How can a small helical protein grip a surface that mixes greasy side chains, long charged ones and exposed backbone? It has to cover the nonpolar patches while leaving the polar groups with partners to replace the water they lose. Here that surface belongs to an RNA-binding protein from Opitutaceae, possibly a single domain of it.

The target sequence is: MEKNVSATKHLIVDGSNLLHAWPELRALLRRDRDAARARLVDLLAPLHDNSPEPLRLTVVFDGRGSGLVVEHPAGPPSFSCIYTPAGTTADDVIEQLVARSADPAACLVATDDQAERSTVEAAGAVWCSSRDLAARAGAATDRLRREIRRRRE

The starting design, a 64-residue minibinder, is: MSDLEDLRRAIQALILLIIDFLLQGPDDDSDDEEFDRRLKELQEAYQRLVERYKKKKKRKKKKQ

This is the structural model for those sequences.
């Protein structure tokens, strides 16, 4: 049942955690970290692009250097990647995104870190495991493929 | 309160400002280009504060 996903306005993904959780990404991460990050973004894009209602998607990675970096891989600001600076963790940023949200209950936070889960749930967000996120992303991809096939028939 | 502590607080405040800016997003009256420009300015300000903090911390350590 996807009750909370249907009401979700902001999907927040613990990117560094997911790179280690999904077997495809973990394998790619051993060879090329940038490629693994790009692949994660590609796998998540159907959730943003095919959403029946506007969805903000933020992926947070532990950073590459001393600066805070924000990228928009799809172009629009509704899909952002944040790279945290030295001294600030991805968990810190995720917690602030929830805490400062106008509607924490509409935030869905994806991570396998159970301590982080406890923190974001206490702040009012809904939690999602990496396995559940993979299923949601796969379902969004499959819906797109079925829609394309129906239109061609 | 030391100059180093002031810089640390400013860095922390700027992270929160960037998060608030991202959560707000572009308003109806501005385009994505203006939002991107403002975001870049905030990120550059963050980098400058971090560089100042590192220089101050290095000088304080050297004096000790």
């Amino acid at each position: 049942m996807e009750k909370n996903v249907s009401a979700t306005k902001h999907l927040i993904v613990d990117g560094s955690n997911l790179l280690h959780a999904w077997p495809e990404l973990r394998a790619l991460l051993r060879r090329d970290r940038d490629a693994a990050r790009a692949r994660l973004v590609d796998l998540l894009a159907p959730l943003h692009d095919n959403s029946p209602e506007p969805l903000r998607l933020t992926v947070v990675f532990d950073g590459r250097g001393s600066g805070l970096v924000v990228e928009h891989p799809a172009g629009p600001p509704s899909f952002s990647c944040i790279y945290t600076p030295a001294g600030t963790t991805a968990d810190d940023v995720i917690e602030q995104l929830v805490a400062r949200s106008a509607d924490p209950a509409a935030c869905l936070v994806a991570t396998d870190d159970q301590a982080e889960r406890s923190t974001v749930e206490a702040a009012g967000a809904v939690w999602c495991s990496s396995r559940d996120l993979a299923a949601r992303a796969g379902a969004a991809t499959d819906r797109l493929r079925r829609e394309i096939r129906r239109r061609r028939e | 309160m030391s100059d180093l502590e002031d810089l640390r607080r400013a860095i922390q405040a700027l992270i929160l400002l960037i998060i608030d800016f991202l959560l707000q997003g572009p308003d109806d009256d501005s385009d994505d280009e203006e939002f991107d420009r403002r975001l870049k300015e905030l990120q550059e300000a963050y980098q400058r504060l971090v560089e100042r903090y590192k220089k101050k911390k290095k000088r304080k350590k050297k004096k000790q």

All structures and all effects on binding described here come from a predictive model, with no laboratory measurement behind them.

At the start, the binder's first helix lays L16, I19 and L23 against a target helix bearing Q96, L97 and R100, and binder D20 forms a salt bridge with that arginine. The second helix runs along the target's S66 to V70 and reaches P77. Each variant is compared with the parent sequence, meaning the best design so far.

## L16K and L22T

What happens when two leucines in the first helix turn polar, through L16K and L22T? The variant is predicted to bind far worse.

In the parent sequence, L16 rests against the target's Q96 and R100, while L22 covers V70 and I82 and makes a backbone hydrogen bond to R56. Afterwards the model finds no reliable placement for the binder. Lysine may be repelled by R100, and threonine may be too small and polar for the greasy patch, but the effects cannot be separated.

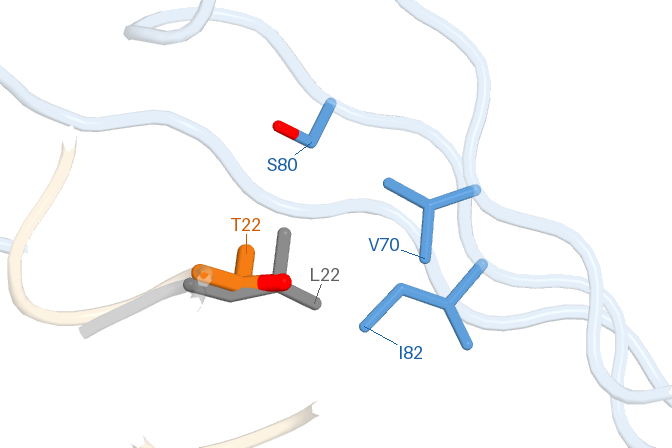
L22T near the target's V70, S80 and I82, with the old side chain gray, the new one orange and target residues blue. In every panel, a dashed line is a polar contact in that particular model; some don't hold up in repeat predictions, and the text doesn't count them.

## F35M and Q43W

How does the second helix take F35M together with Q43W? This pair ranks far worse.

Binder F35 lies against the target's P77, and binder Q43 touches V70 and hydrogen-bonds to its backbone. The variant has no trustworthy docked structure. Methionine gives up a flat ring, a good partner for proline, and tryptophan trades a slim amide for bulk. Either could be responsible.

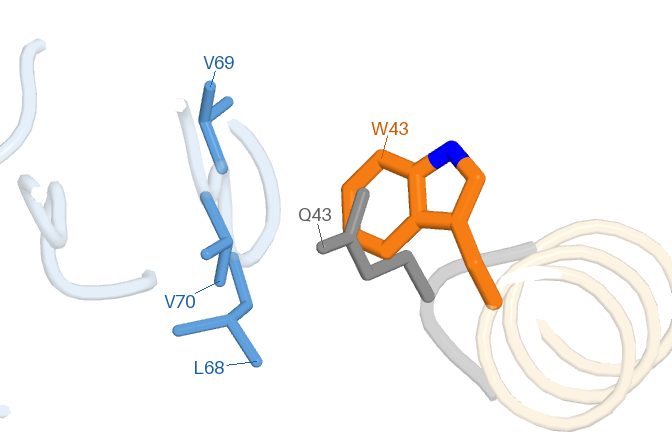
Q43W beside the target's L68, V69 and V70.

## V50A

Does trimming the second helix with V50A matter? The ranking stays about the same.

Valine only grazes the target's S66, and alanine does likewise, so there is probably little to lose.

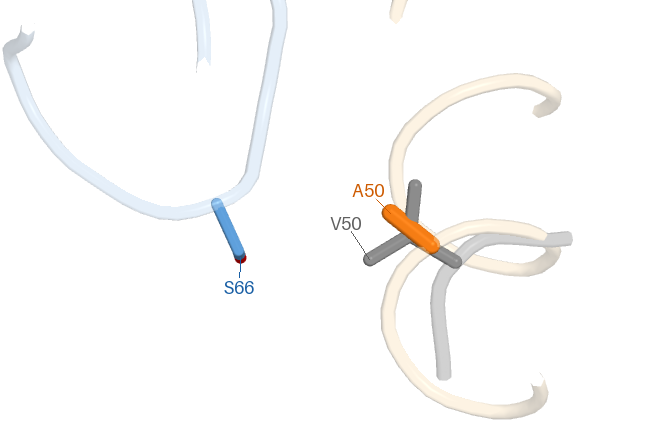
V50A next to the target's S66.

## L23M and F35Y

What about two conservative replacements, L23M and F35Y? By the model, the variant is far less likely to bind.

Binder L23 sits against the target's L97 and R100, and binder F35 against P77. With both changed, the position of the binder becomes uncertain. Flexible methionine might fill leucine's space poorly, or tyrosine's hydroxyl might intrude; this variant cannot tell us which.

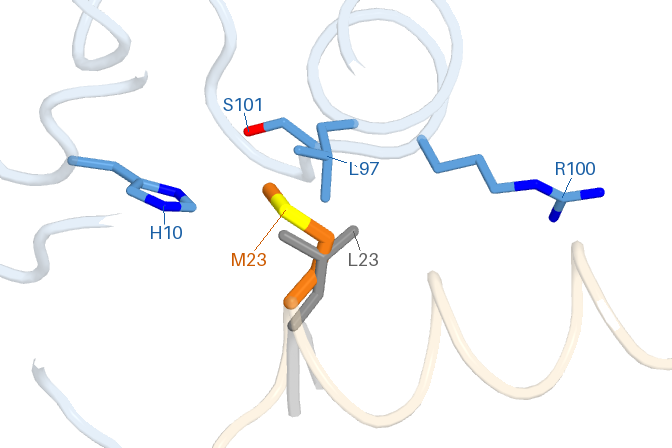
L23M among the target's H10, L97, R100 and S101.

## Q43F

Can an aromatic ring take over from glutamine with Q43F alone? The replacement is computed to be strongly unfavorable.

Again no dependable complex emerges. Phenylalanine cannot make glutamine's hydrogen bond to the backbone of target V70. Since the tryptophan variant also fares badly, this spot seems to need a slender polar side chain, even beside a greasy valine.

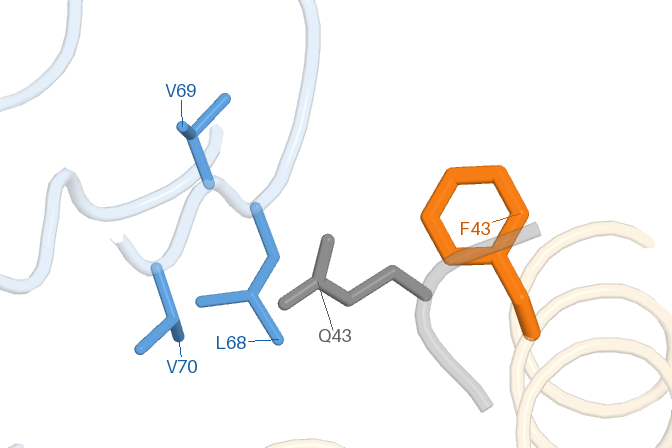
Q43F beside the target's L68, V69 and V70.

## I15F

And if a phenylalanine goes into the first helix, as I15F? This variant is predicted to bind better and becomes the parent sequence.

Isoleucine scarcely reaches the target's T88, whereas the ring settles against T88, V93 and Q96. The gain plausibly comes from covering surface that the shorter side chain leaves open, with no side-chain hydrogen bond sacrificed.

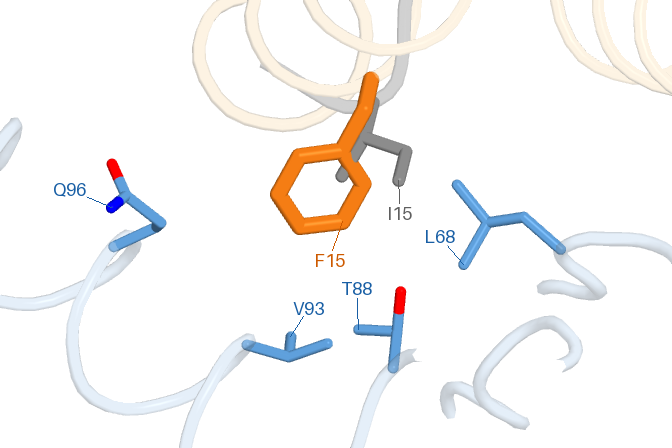
I15F with the target's L68, T88, V93 and Q96.

## L22F and D32E

What follows from combining L22F in the first helix with D32E in the second? The variant ranks better, and both replacements are carried forward.

Binder F22 keeps leucine's backbone hydrogen bond to target R56 and its contacts with V70 and I82. It also spreads onto R56, T58, S80 and L97, bridging the target's strands and helix. Binder E32 meets P77 just as aspartate does. The contacts point toward the ring, although this pair alone cannot assign the credit.

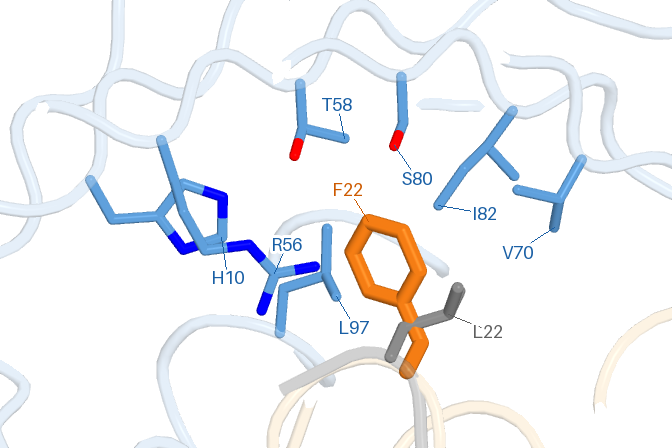
L22F amid the target's H10, R56, T58, V70, S80, I82 and L97.

## Q47K

Does a positive charge from Q47K change anything? Predicted binding is essentially level, so the parent sequence stays.

Binder Q47 hydrogen-bonds to the target's S66 and the backbone of G67. Lysine merely leans on both, and binder F15 loses touch with target T88. Those hydrogen bonds may be worth little because water can replace them at an exposed loop.

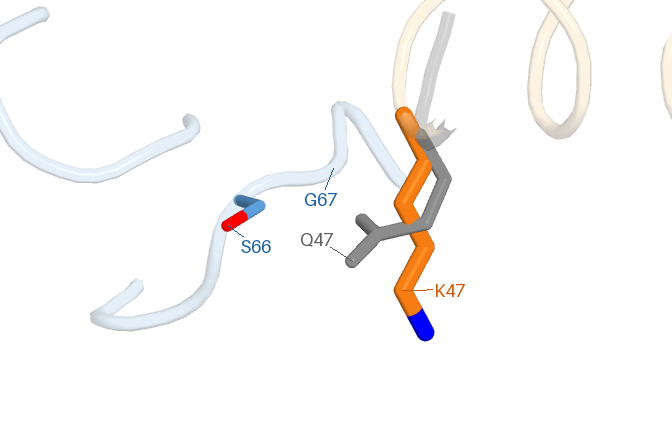
Q47K by the target's S66 and G67.

## D27N

What if D27N removes a charge from the loop between the binder's helices? The model sees no real difference.

Neither side chain holds a lasting contact with the target, which fits that indifference.

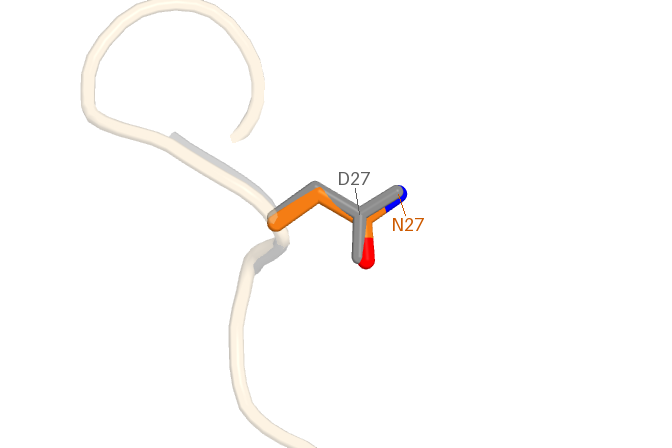
D27N, with no target residue close enough to be drawn.

## F21T

Does the first helix miss a ring after F21T? The variant ranks about level with the parent sequence.

Although it adjoins binder F22, position 21 makes no persistent target contact with either side chain. An aromatic ring apparently needs a surface within reach to contribute.

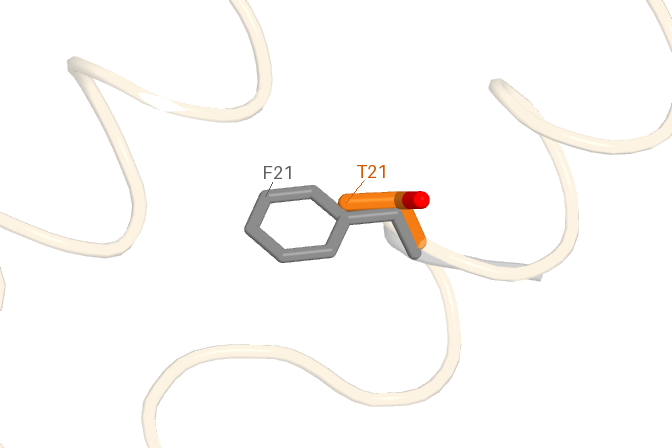
F21T, with no target residue near enough to show.

## F35Y

How does F35Y fare by itself? It is computed to be roughly neutral and is not kept.

Tyrosine lies against the target's P77 as phenylalanine does, while a contact between binder V50 and target S66, firmer now than at the start, drops away. This casts suspicion on L23M in the earlier pair, with the caveat that the parent sequence has since changed.

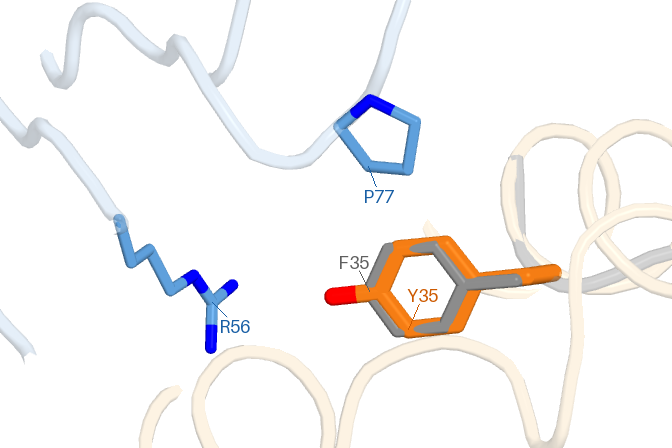
F35Y near the target's R56 and P77.

## D36R and Q47K

What do D36R and Q47K do together in the second helix? They leave predicted binding about where it is.

Binder D36 hydrogen-bonds to the target's H72; arginine instead rests on H72 and bonds to the backbone of G75. Binder K47 gives up glutamine's hydrogen bonds and touches only G67, and binder F15 again leaves target T88. At position 36, one polar contact may simply stand in for another.

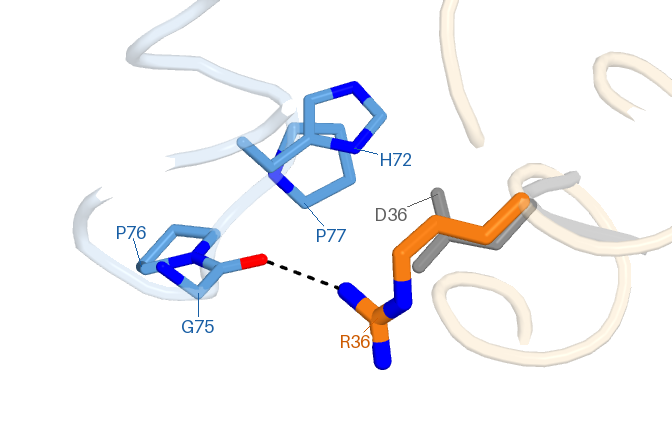
D36R with the target's H72, G75, P76 and P77.

## V50A in the current parent sequence

Does V50A behave differently with F15, F22 and E32 present? Once more the ranking hardly moves.

Both valine and alanine now sit against the target's S66, suggesting that a methyl group is enough here.

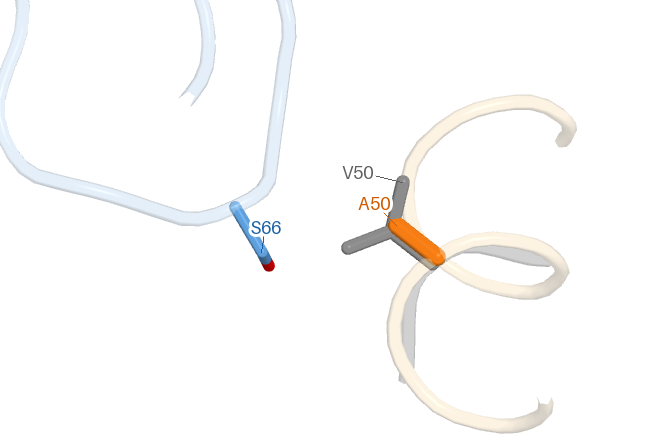
V50A alongside the target's S66.

## L23T

Can the shorter, polar side chain of L23T serve in the first helix? The variant is predicted to bind far worse.

Threonine still touches the target's L97 and R100 and adds S101, but the neighborhood rearranges. The backbone hydrogen bond to target R56 passes from binder position 23 to Q24. Binder F22 loses its hold on target R56 and T58 and bonds through its backbone to H10, while binder P26 meets target P54.

The new contacts evidently do not compensate. Leucine's particular shape may keep this end of the helix seated, which would also fit the poor showing of the methionine variant.

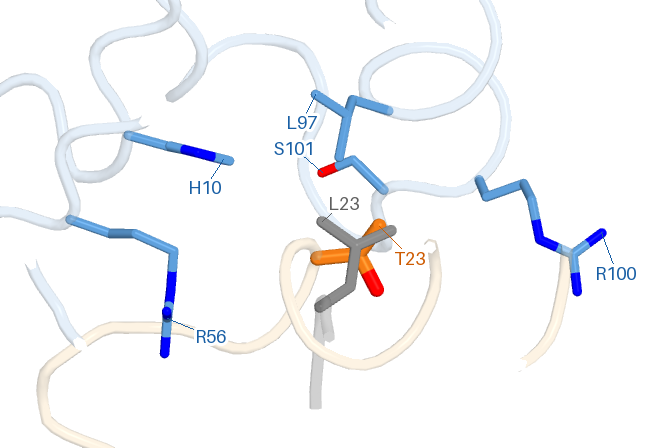
L23T among the target's H10, R56, L97, R100 and S101.

## P26I and D36R

What comes of pairing P26I in the binder's loop with D36R? The pair ranks about the same and is set aside.

Isoleucine keeps proline's contact with target P77, adds H10 and R56, and makes a backbone hydrogen bond to R56. Binder R36 again lies on target H72 and bonds to the G75 backbone, while binder V50 slips off target S66. The contacts do not explain why these additions bring no gain.

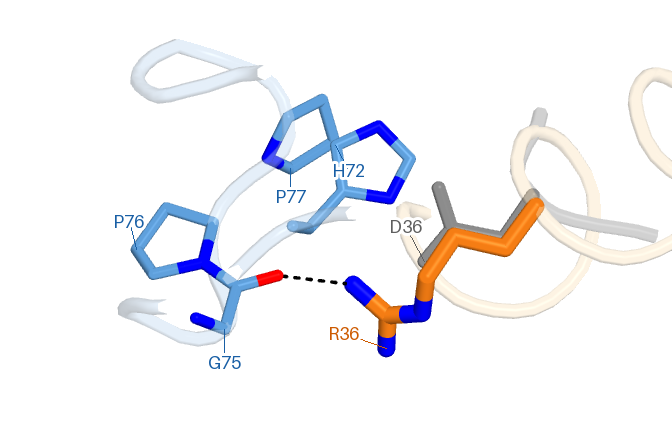
D36R beside the target's H72, G75, P76 and P77.

## E32D

What happens when E32D restores the original aspartate? Predicted binding is effectively unchanged, and E32 stays.

Either acid meets the target's P77, though binder V50 loses its contact with target S66. This reversal isolates L22F, marking it as the likely source of the earlier pair's gain.

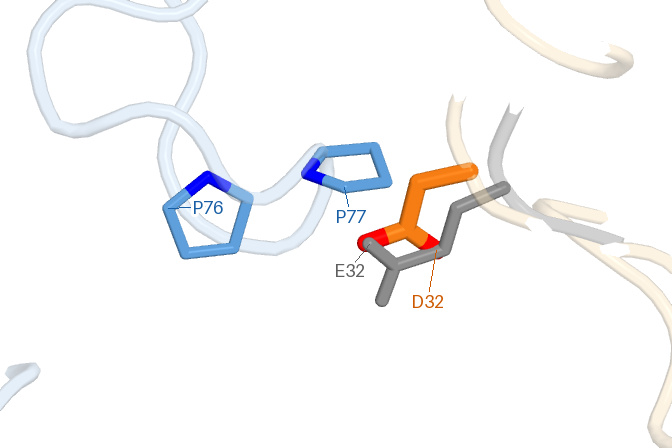
E32D near the target's P76 and P77.

The best design carries I15F, L22F and D32E. It ranks far better than the start, and the model is confident of its interface.

Its sequence is: MSDLEDLRRAIQALFLLIIDFFLQGPDDDSDEEEFDRRLKELQEAYQRLVERYKKKKKRKKKKQ

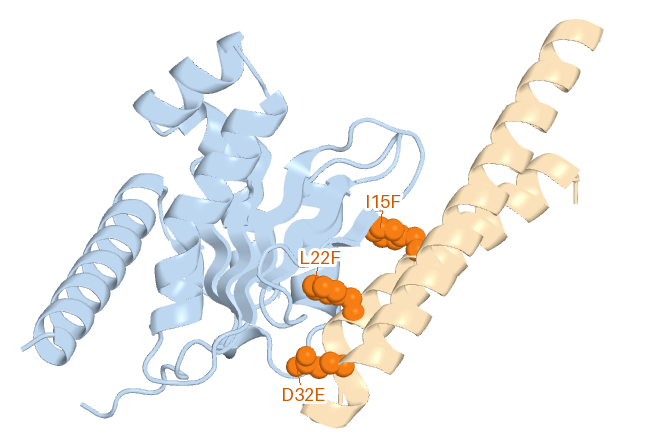
The whole final complex, with the target pale blue, the binder pale orange and side chains that differ from the start as orange spheres.

So what does this target want? The predictions favor aromatic rings at binder position 15, against the target's T88 and V93, and at 22, spanning its strands and L97. They favor leucine at binder 23, against target L97 and R100, and glutamine at 43 to bond with the backbone of target V70. Binder L16, I18, I19, L39 and Y46 supply further nonpolar cover and D20 pairs with target R100, though none is tested alone.

Either phenylalanine or tyrosine suits binder position 35, and positions 21, 26, 27, 32, 36, 47 and 50 tolerate the replacements tried. The predictions argue against a ring at 43, against threonine and probably methionine at 23, and against making 16 and 22 polar together.